Q: How does a nanobody grip a surface made mostly of strands, where greasy side chains lie beside charged ones? The target is a ketosteroid isomerase-like protein from Actinomycetes.

Target: MSGTLQDAFRDGDRMLIQSIYRGHIVGAPHSFAVPMATVLHLRGHRIVSDTDYYNLADLLRQSGLPPTWTPPKG

Starting nanobody: QVQLVQSGGGLVQAGGSLRLSCAASVRLSSFASIGWYRQAPGKQRELVADILILGEELYADSGKGRFTISRDNAKNTVYLQMNRLKPEDTAVYYCHARLLPSSGGDAWGQGTQVTVSS

This is the structural model for those sequences.
């Protein structure tokens, strides 16, 4: 599982990172690569939150999984 | 399975300098940030310095003006140059990275002891 940097910018106490989220779901027939946006919230010199946004339906379709697929219980 | 391997550290007299290194098993652009924490005996682990994915450097007050974080993207390595060391800087120093995506948590190096004698 990894992100490939495409672009990023900082505005005040937030940073937006555009990347390609790449990975392979265990048991899936194919790997996936989907655009992802990550918003970091900074407070002083610390990152206090990190939120990732990506299209799950596209991720599942690329992976060769149905849109109703859910992770197996662990 | 990101690994952060630290080197450097050791014993140094007050006023001296040390350089810590941290080599990552993946490209540094895989991290939203990578940097250094330290933990002195009986104290909580605290941030020392951090470098964000675009290269912005963030410093905690304790080492500001004496410590410099830097990176070499070709070597997947981040450095902490520590100058004018004080006995108060004595701690175990840890390399730390925040992964992209963040849902998997953080990566930590093994730690290295820095001891500053008076």
């Amino acid at each position: 599982m990894s992100g490939t940097l495409q672009d990023a910018f900082r505005d005040g106490d937030r940073m937006l990172i555009q990347s390609i989220y790449r990975g392979h779901i265990v048991g899936a027939p194919h790997s996936f690569a989907v655009p992802m946006a990550t918003v970091l919230h900074l407070r002083g010199h610390r990152i206090v939150s990190d939120t990732d946004y990506y299209n799950l339906a596209d991720l599942l379709r690329q992976s060769g999984l149905p849109p109703t697929w859910t992770p197996p219980k662990g | 399975q990101v690994q952060l391997v630290q080197s450097g550290g050791g014993l140094v007299q007050a006023g001296g300098s040390l350089r810590l290194s941290c080599a990552a098993s993946v490209r540094l652009s895989s991290f939203a940030s990578i940097g250094w924490y330290r933990q002195a005996p009986g104290k909580q682990r605290e941030l020392v310095a951090d470098i964000l994915i675009l290269g912005e450097e963030l410093y905690a007050d304790s080492g500001k003006g004496r410590f410099t974080i830097s990176r070499d993207n070709a070597k997947n390595t981040v450095y902490l140059q520590m100058n004018r060391l004080k006995p108060e800087d004595t701690a175990v120093y840890y390399c730390h990275a925040r992964l992209l995506p963040s849902s998997g948590g953080d990566a930590w190096g093994q730690g290295t002891q820095v001891t500053v004698s008076s």

A: It has to cover the nonpolar patches while leaving polar groups with a partner or with water. All structures and binding changes here are a model's predictions, not observations. Each design is compared with its parent, the best design so far.

Q: What comes of leucine 100 to alanine with proline 101 to glycine, in CDR3?

A: Predicted binding is far weaker. In the parent, Leu100 rests on target Ile17 and Thr38, and Pro101 on target Tyr21, Met36 and Asp52. The variant has no reliable pose, but probably loses both packing and loop stiffness.

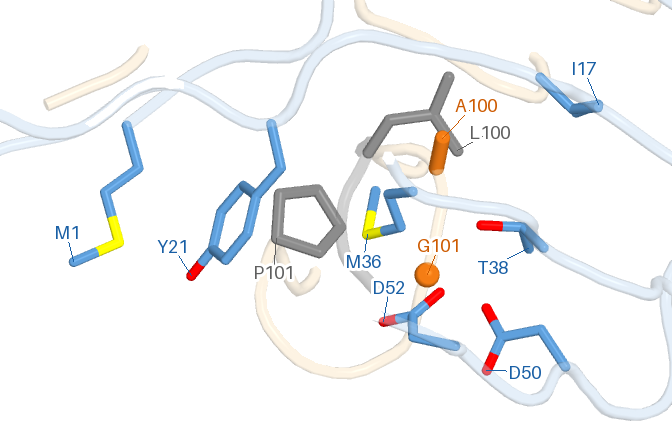
Leucine 100 to alanine and proline 101 to glycine, old side chains gray and new orange, with target residues including Ile17 and Tyr21 in blue. Dashes in these pictures mark polar contacts in a single prediction; the text follows the consensus of the predictions, so the two can differ.

Q: And glutamate 56 to tyrosine with arginine 98 to methionine?

A: That ranks far worse. Glu56 in CDR2 forms a salt bridge with target Arg10, while Arg98 in CDR3 lies against target Ile47 and Asp50. Removing complementary charges may be the cost, though the new contacts are uncertain.

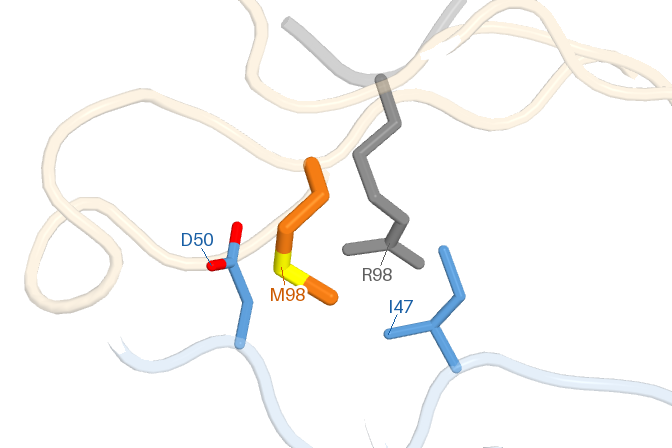
Arginine 98 to methionine, with target Ile47 and Asp50.

Q: What about serine 102 to alanine?

A: Predicted binding is essentially unchanged, so the parent stays. This CDR3 residue loses its side-chain hydrogen bond to target Asp52 but keeps the backbone one, and still touches target Asp50. The hydroxyl looks dispensable.

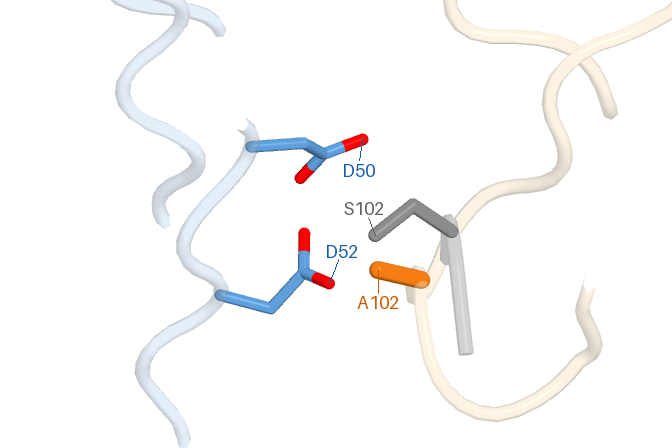
Serine 102 to alanine, beside target Asp50 and Asp52.

Q: Leucine 99 to histidine, leucine 100 to threonine and proline 101 to aspartate?

A: The set is computed to be highly unfavorable. Leu99 only grazes target Asp50, but its neighbors cover target Ile17, Tyr21 and Met36. No dependable pose emerges; polar replacements plausibly suit that greasy patch poorly.

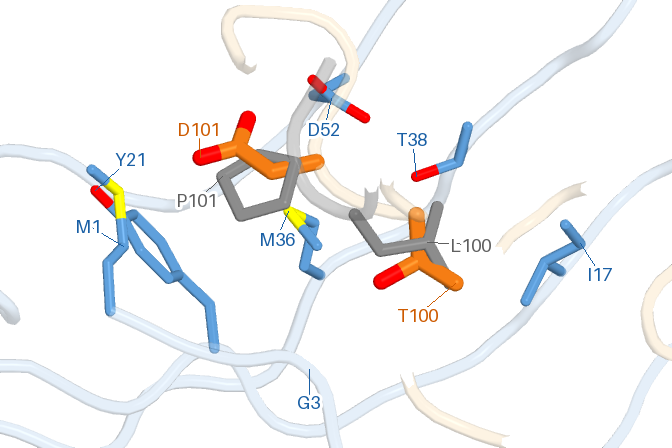
Leucine 100 to threonine and proline 101 to aspartate, overlaid on the parent's pose near target Ile17 and Met36.

Q: Serine 30 to tryptophan, leucine 58 to proline and arginine 98 to tyrosine?

A: This ranks worse, with its placement unresolved. Ser30 in CDR1 brushes target Gly3, Leu58 in CDR2 meets target His45, and Arg98 meets target Ile47 and Asp50. Proline could distort the backbone, but no mutation can be singled out.

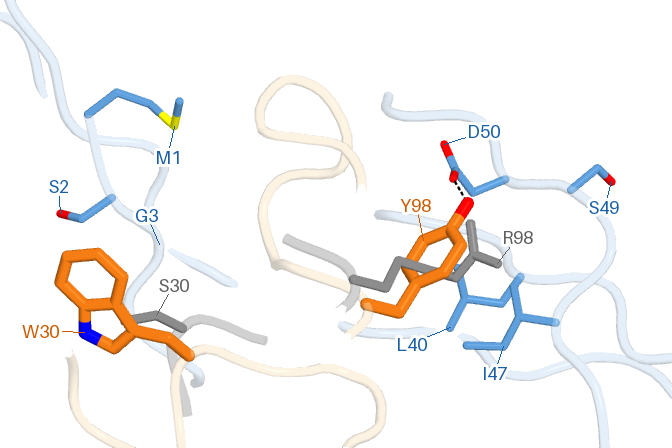
Serine 30 to tryptophan and arginine 98 to tyrosine, with target Gly3, Ile47 and Asp50.

Q: Within CDR2, isoleucine 53 to leucine, glutamate 56 to isoleucine and tyrosine 59 to arginine?

A: It is expected to be a much weaker binder. Ile53 sits against target Leu5 and Ile17, while Tyr59 hardly reaches target His45. The new geometry is unclear, but isoleucine cannot replace Glu56's salt bridge to target Arg10.

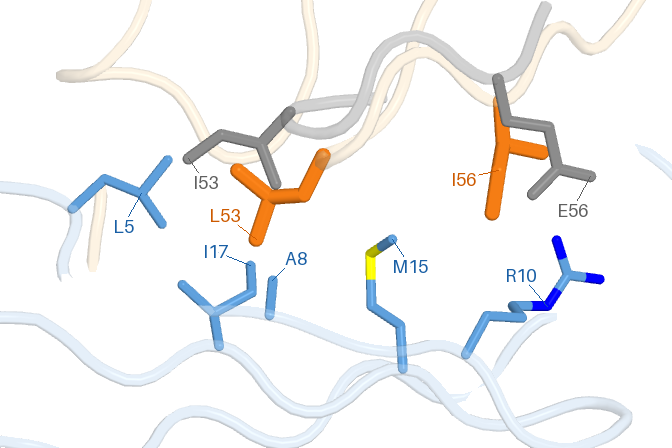
Isoleucine 53 to leucine and glutamate 56 to isoleucine, overlaid on the parent's pose near target Leu5, Arg10 and Ile17.

Q: How does leucine 99 to phenylalanine fare alone?

A: It is predicted to weaken binding. Leu99 makes only glancing contact with target Asp50, and the variant cannot be placed reliably, so the contacts do not explain this.

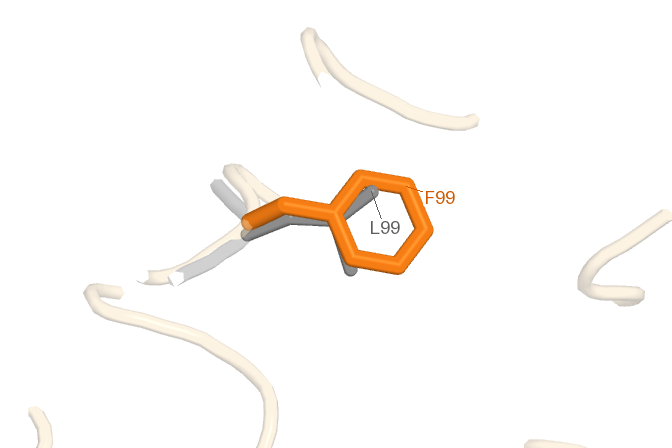
Leucine 99 to phenylalanine, with no target residue close enough to draw.

Q: And arginine 27 to glutamine?

A: It ranks about the same and is not kept. Neither side chain at this CDR1 position steadily touches the target.

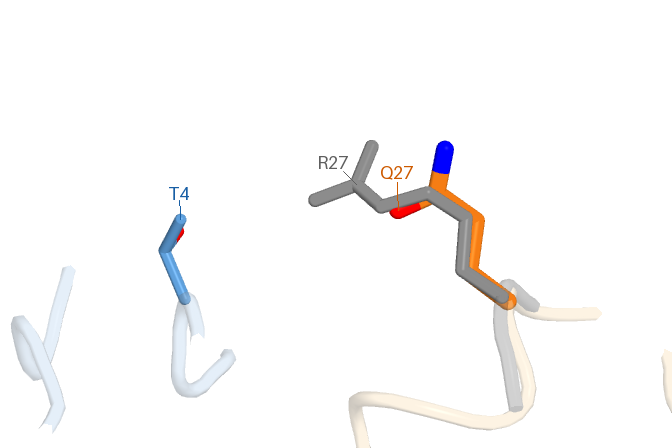
Arginine 27 to glutamine, with target Thr4.

Q: Serine 30 to phenylalanine together with leucine 100 to phenylalanine?

A: Predicted binding is weaker, and the pose is uncertain. Ser30 has little contact to lose at target Gly3, whereas a rigid ring may fit less well than Leu100 against target Ile17 and Thr38. Either mutation could be responsible.

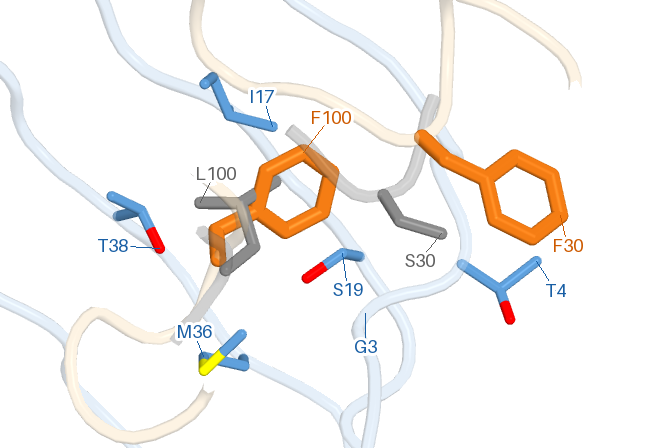
Serine 30 and leucine 100 to phenylalanine, with target Gly3, Ile17 and Thr38.

Q: Isoleucine 53 to threonine, proline 101 to isoleucine and serine 103 to phenylalanine?

A: The design ranks far worse and has no trustworthy pose. Threonine offers less nonpolar surface to target Leu5 and Ile17, and losing proline may reshape CDR3 over target Tyr21. The parent's Ser103 just skims target Asp52.

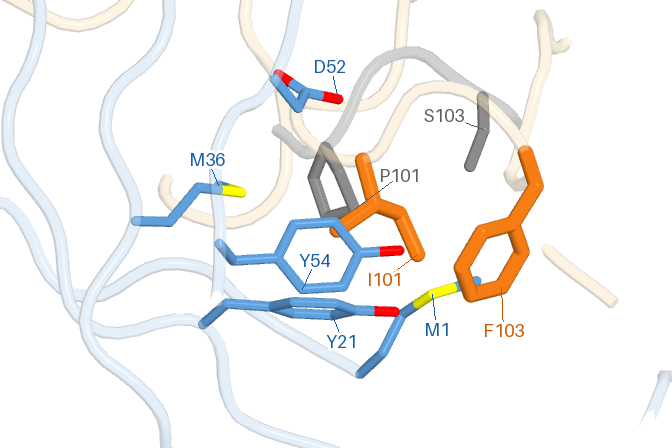
Proline 101 to isoleucine and serine 103 to phenylalanine, with target Tyr21, Met36 and Asp52.

Q: What does serine 30 to tyrosine do?

A: It is computed to be roughly neutral, so the parent stays. Serine grazes target Gly3, while tyrosine leans on target Ser2. A ring apparently fits here without adding much.

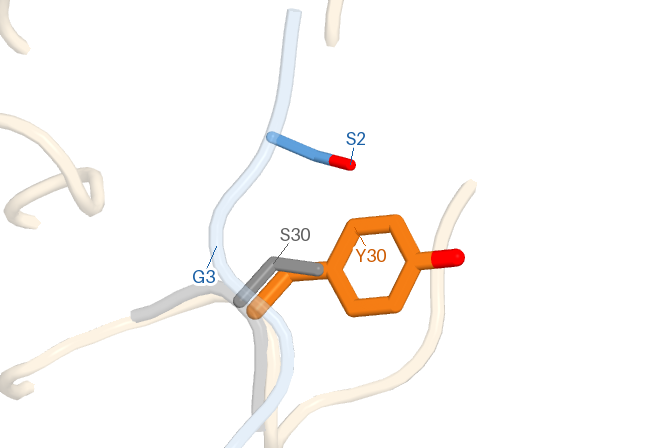
Serine 30 to tyrosine, beside target Ser2 and Gly3.

Q: Serine 30 to threonine, isoleucine 53 to serine and serine 102 to threonine?

A: Predicted binding is much weaker. Serine probably cannot cover target Leu5 and Ile17 as Ile53 does, and the threonines add branching near target Gly3 and Asp52. Without a settled pose, the cause stays open.

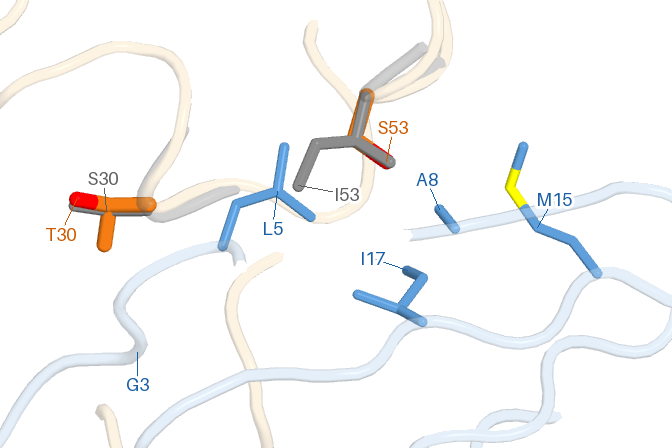
Serine 30 to threonine and isoleucine 53 to serine, overlaid on the parent's pose near target Gly3, Leu5 and Ile17.

Q: And leucine 54 to asparagine?

A: It ranks better and becomes the parent. Leu54 in CDR2 touches target Ala8 and Met15; asparagine keeps only Met15, while binder Ser29 gains a hydrogen bond to the backbone of target Gly3. The smaller residue may let the binder settle differently.

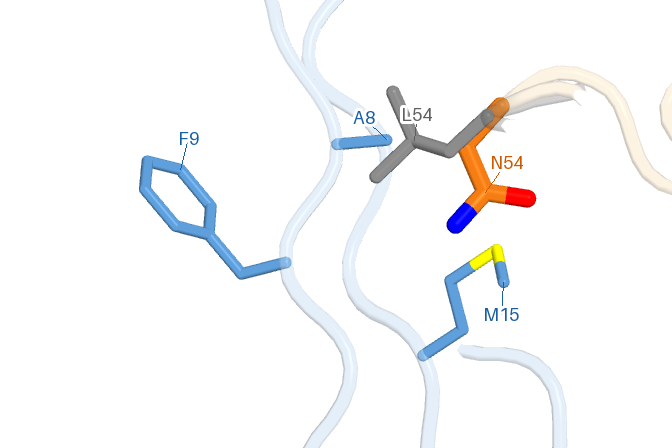
Leucine 54 to asparagine, with target Ala8, Phe9 and Met15.

Q: What about glycine 104 to leucine?

A: It is predicted to strengthen binding and is carried forward. Glycine has no steady contact, whereas leucine reaches target Tyr21, plausibly extending CDR3's nonpolar cover. Binder Ser30 picks up target Ser2 and Gly3, and Pro101 adds target Tyr54, though Arg98 leaves target Asp50.

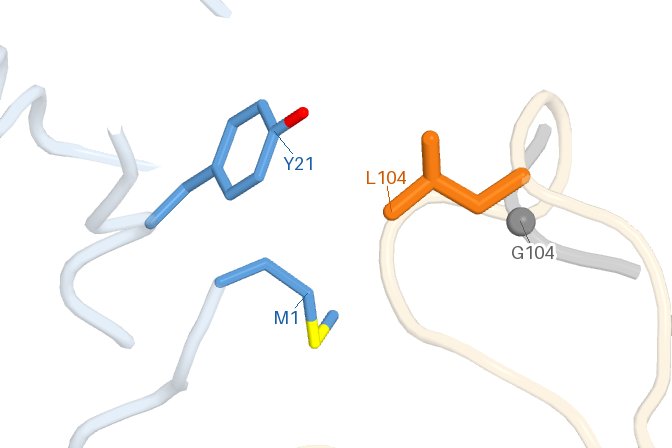
Glycine 104 to leucine, with target Met1 and Tyr21.

Q: Alanine 32 to isoleucine, glutamate 56 to aspartate and serine 102 to alanine?

A: Together they are computed to be favorable, and all are kept. In CDR1, Ile32 adds target Ile17 to alanine's contact with target Leu40. Asp56 retains the bridge to target Arg10, and Ala102 the backbone bond to target Asp52.

Elsewhere, Arg98 forms a salt bridge with target Asp50, and hydrogen bonding to target Gly3 passes from Ser29 and Ser30 to Leu100's backbone. Fuller packing by Ile32 may help, but its effect is not isolated.

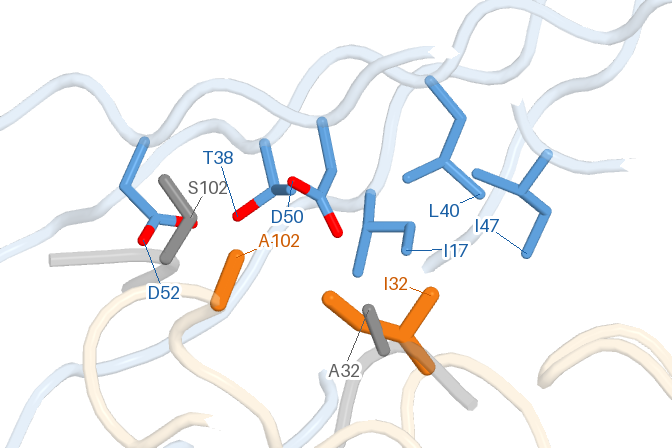
Alanine 32 to isoleucine and serine 102 to alanine, with target Ile17, Leu40 and Asp52.

Q: Serine 33 to phenylalanine with leucine 100 to tyrosine?

A: That is expected to be a far weaker binder. Phe33 in CDR1 presses on target His45 and Ile47, where serine only brushes Ile47. Tyr100 hydrogen-bonds to target Ser19 and Thr38 but loses leucine's backbone bond to target Gly3. Binder Ile32, Leu52 and Ala60 lose target Ile17, Ile47 and His45, respectively. Despite other new contacts, the rings seem to disturb the fit.

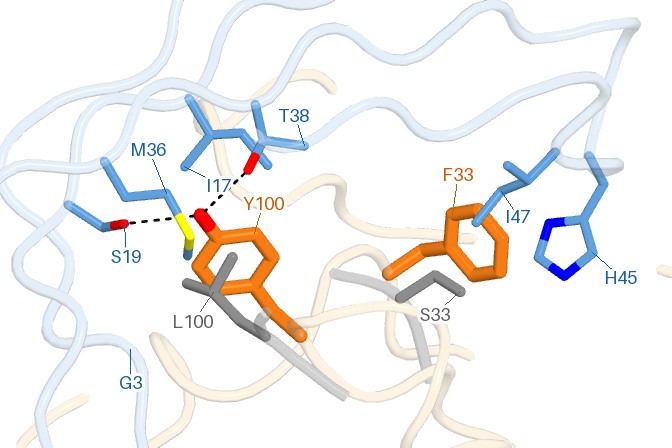
Serine 33 to phenylalanine and leucine 100 to tyrosine, with target Ser19, Thr38, His45 and Ile47.

Q: Proline 101 to glutamate with leucine 104 to phenylalanine?

A: It ranks far worse, with no reliable placement. In this parent, Pro101 meets target Ser2, Tyr21, Met36 and Asp52, and Leu104 meets target Met1. Glutamate may be repelled by that aspartate, though phenylalanine could also contribute.

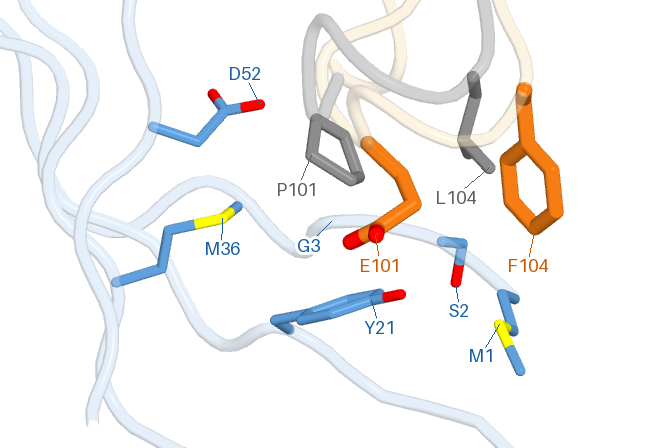
Proline 101 to glutamate and leucine 104 to phenylalanine, overlaid on the parent's pose near target Met1, Tyr21 and Asp52.

Q: Phenylalanine 31 to leucine with isoleucine 34 to methionine?

A: Predicted binding is stronger, making this the parent. Neither CDR1 position steadily touches the target, before or after. However, binder Ser29 gains a backbone-to-backbone hydrogen bond with target Leu5, and Ser30 bonds to the backbone of target Gly3. Internal repacking may reposition the loop.

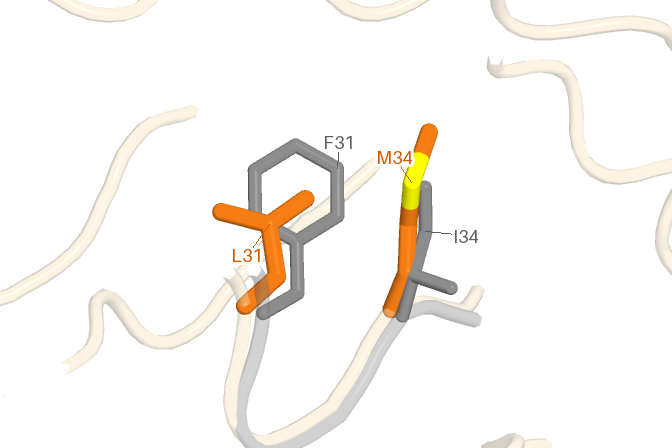
Phenylalanine 31 to leucine and isoleucine 34 to methionine, with no target residue close enough to draw.

Q: In the binder's CDR2, aspartate 50 to tyrosine and tyrosine 59 to phenylalanine?

A: The pair ranks about level, so the parent stays. Aspartate grazes target Ile47, while Tyr50 lies against target His45 and Ile47 and bonds to the histidine's backbone. Arg98 loses its hydrogen bond to target Ile47's backbone, perhaps offsetting that. Position 59 scarcely touches target His45 either way.

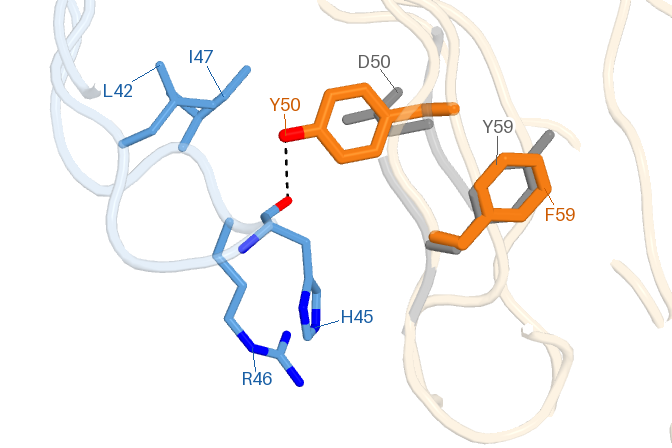
Aspartate 50 to tyrosine and tyrosine 59 to phenylalanine, with target His45 and Ile47.

Q: Which design is best overall?

A: The one carrying Leu31, Ile32, Met34, Asn54, Asp56, Ala102 and Leu104. It ranks far better than the start, and its interface is predicted with confidence.

Its sequence: QVQLVQSGGGLVQAGGSLRLSCAASVRLSSLISMGWYRQAPGKQRELVADILINGDELYADSGKGRFTISRDNAKNTVYLQMNRLKPEDTAVYYCHARLLPASLGDAWGQGTQVTVSS

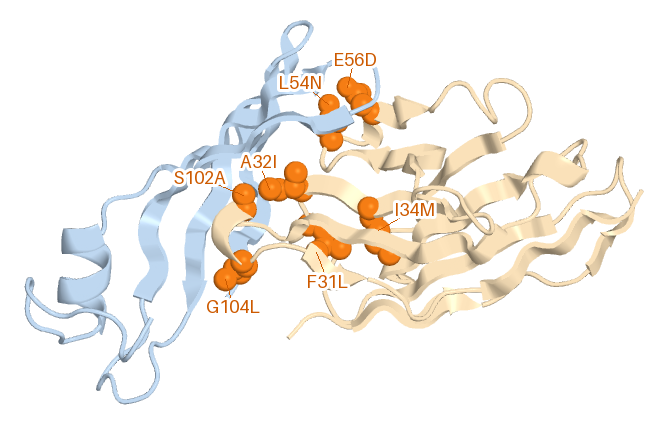
The final complex, target pale blue and binder pale orange, with side chains that differ from the start as orange spheres.

Q: So what does this target want from a binder?

A: The predictions favor aliphatic side chains around target Ile17, supplied by Ile32, Ile53 and Leu100, with Pro101 over target Tyr21 and Met36 and leucine at nearby position 104. Binder Leu52 and Asn54 cover target Met15, while binder Leu47, Leu58 and Ala60 meet target His45. An acid at 56 pairs with target Arg10, and Arg98 with target Asp50. Backbone hydrogen bonds tie CDR1 and CDR3 to target Gly3, Leu5 and Asp52, and alanine suffices at 102.

They disfavor designs that put rings at 99 or 100, shrink Leu100, replace Pro101, make position 53 polar or remove the paired charges, although most of that evidence comes from combined mutations.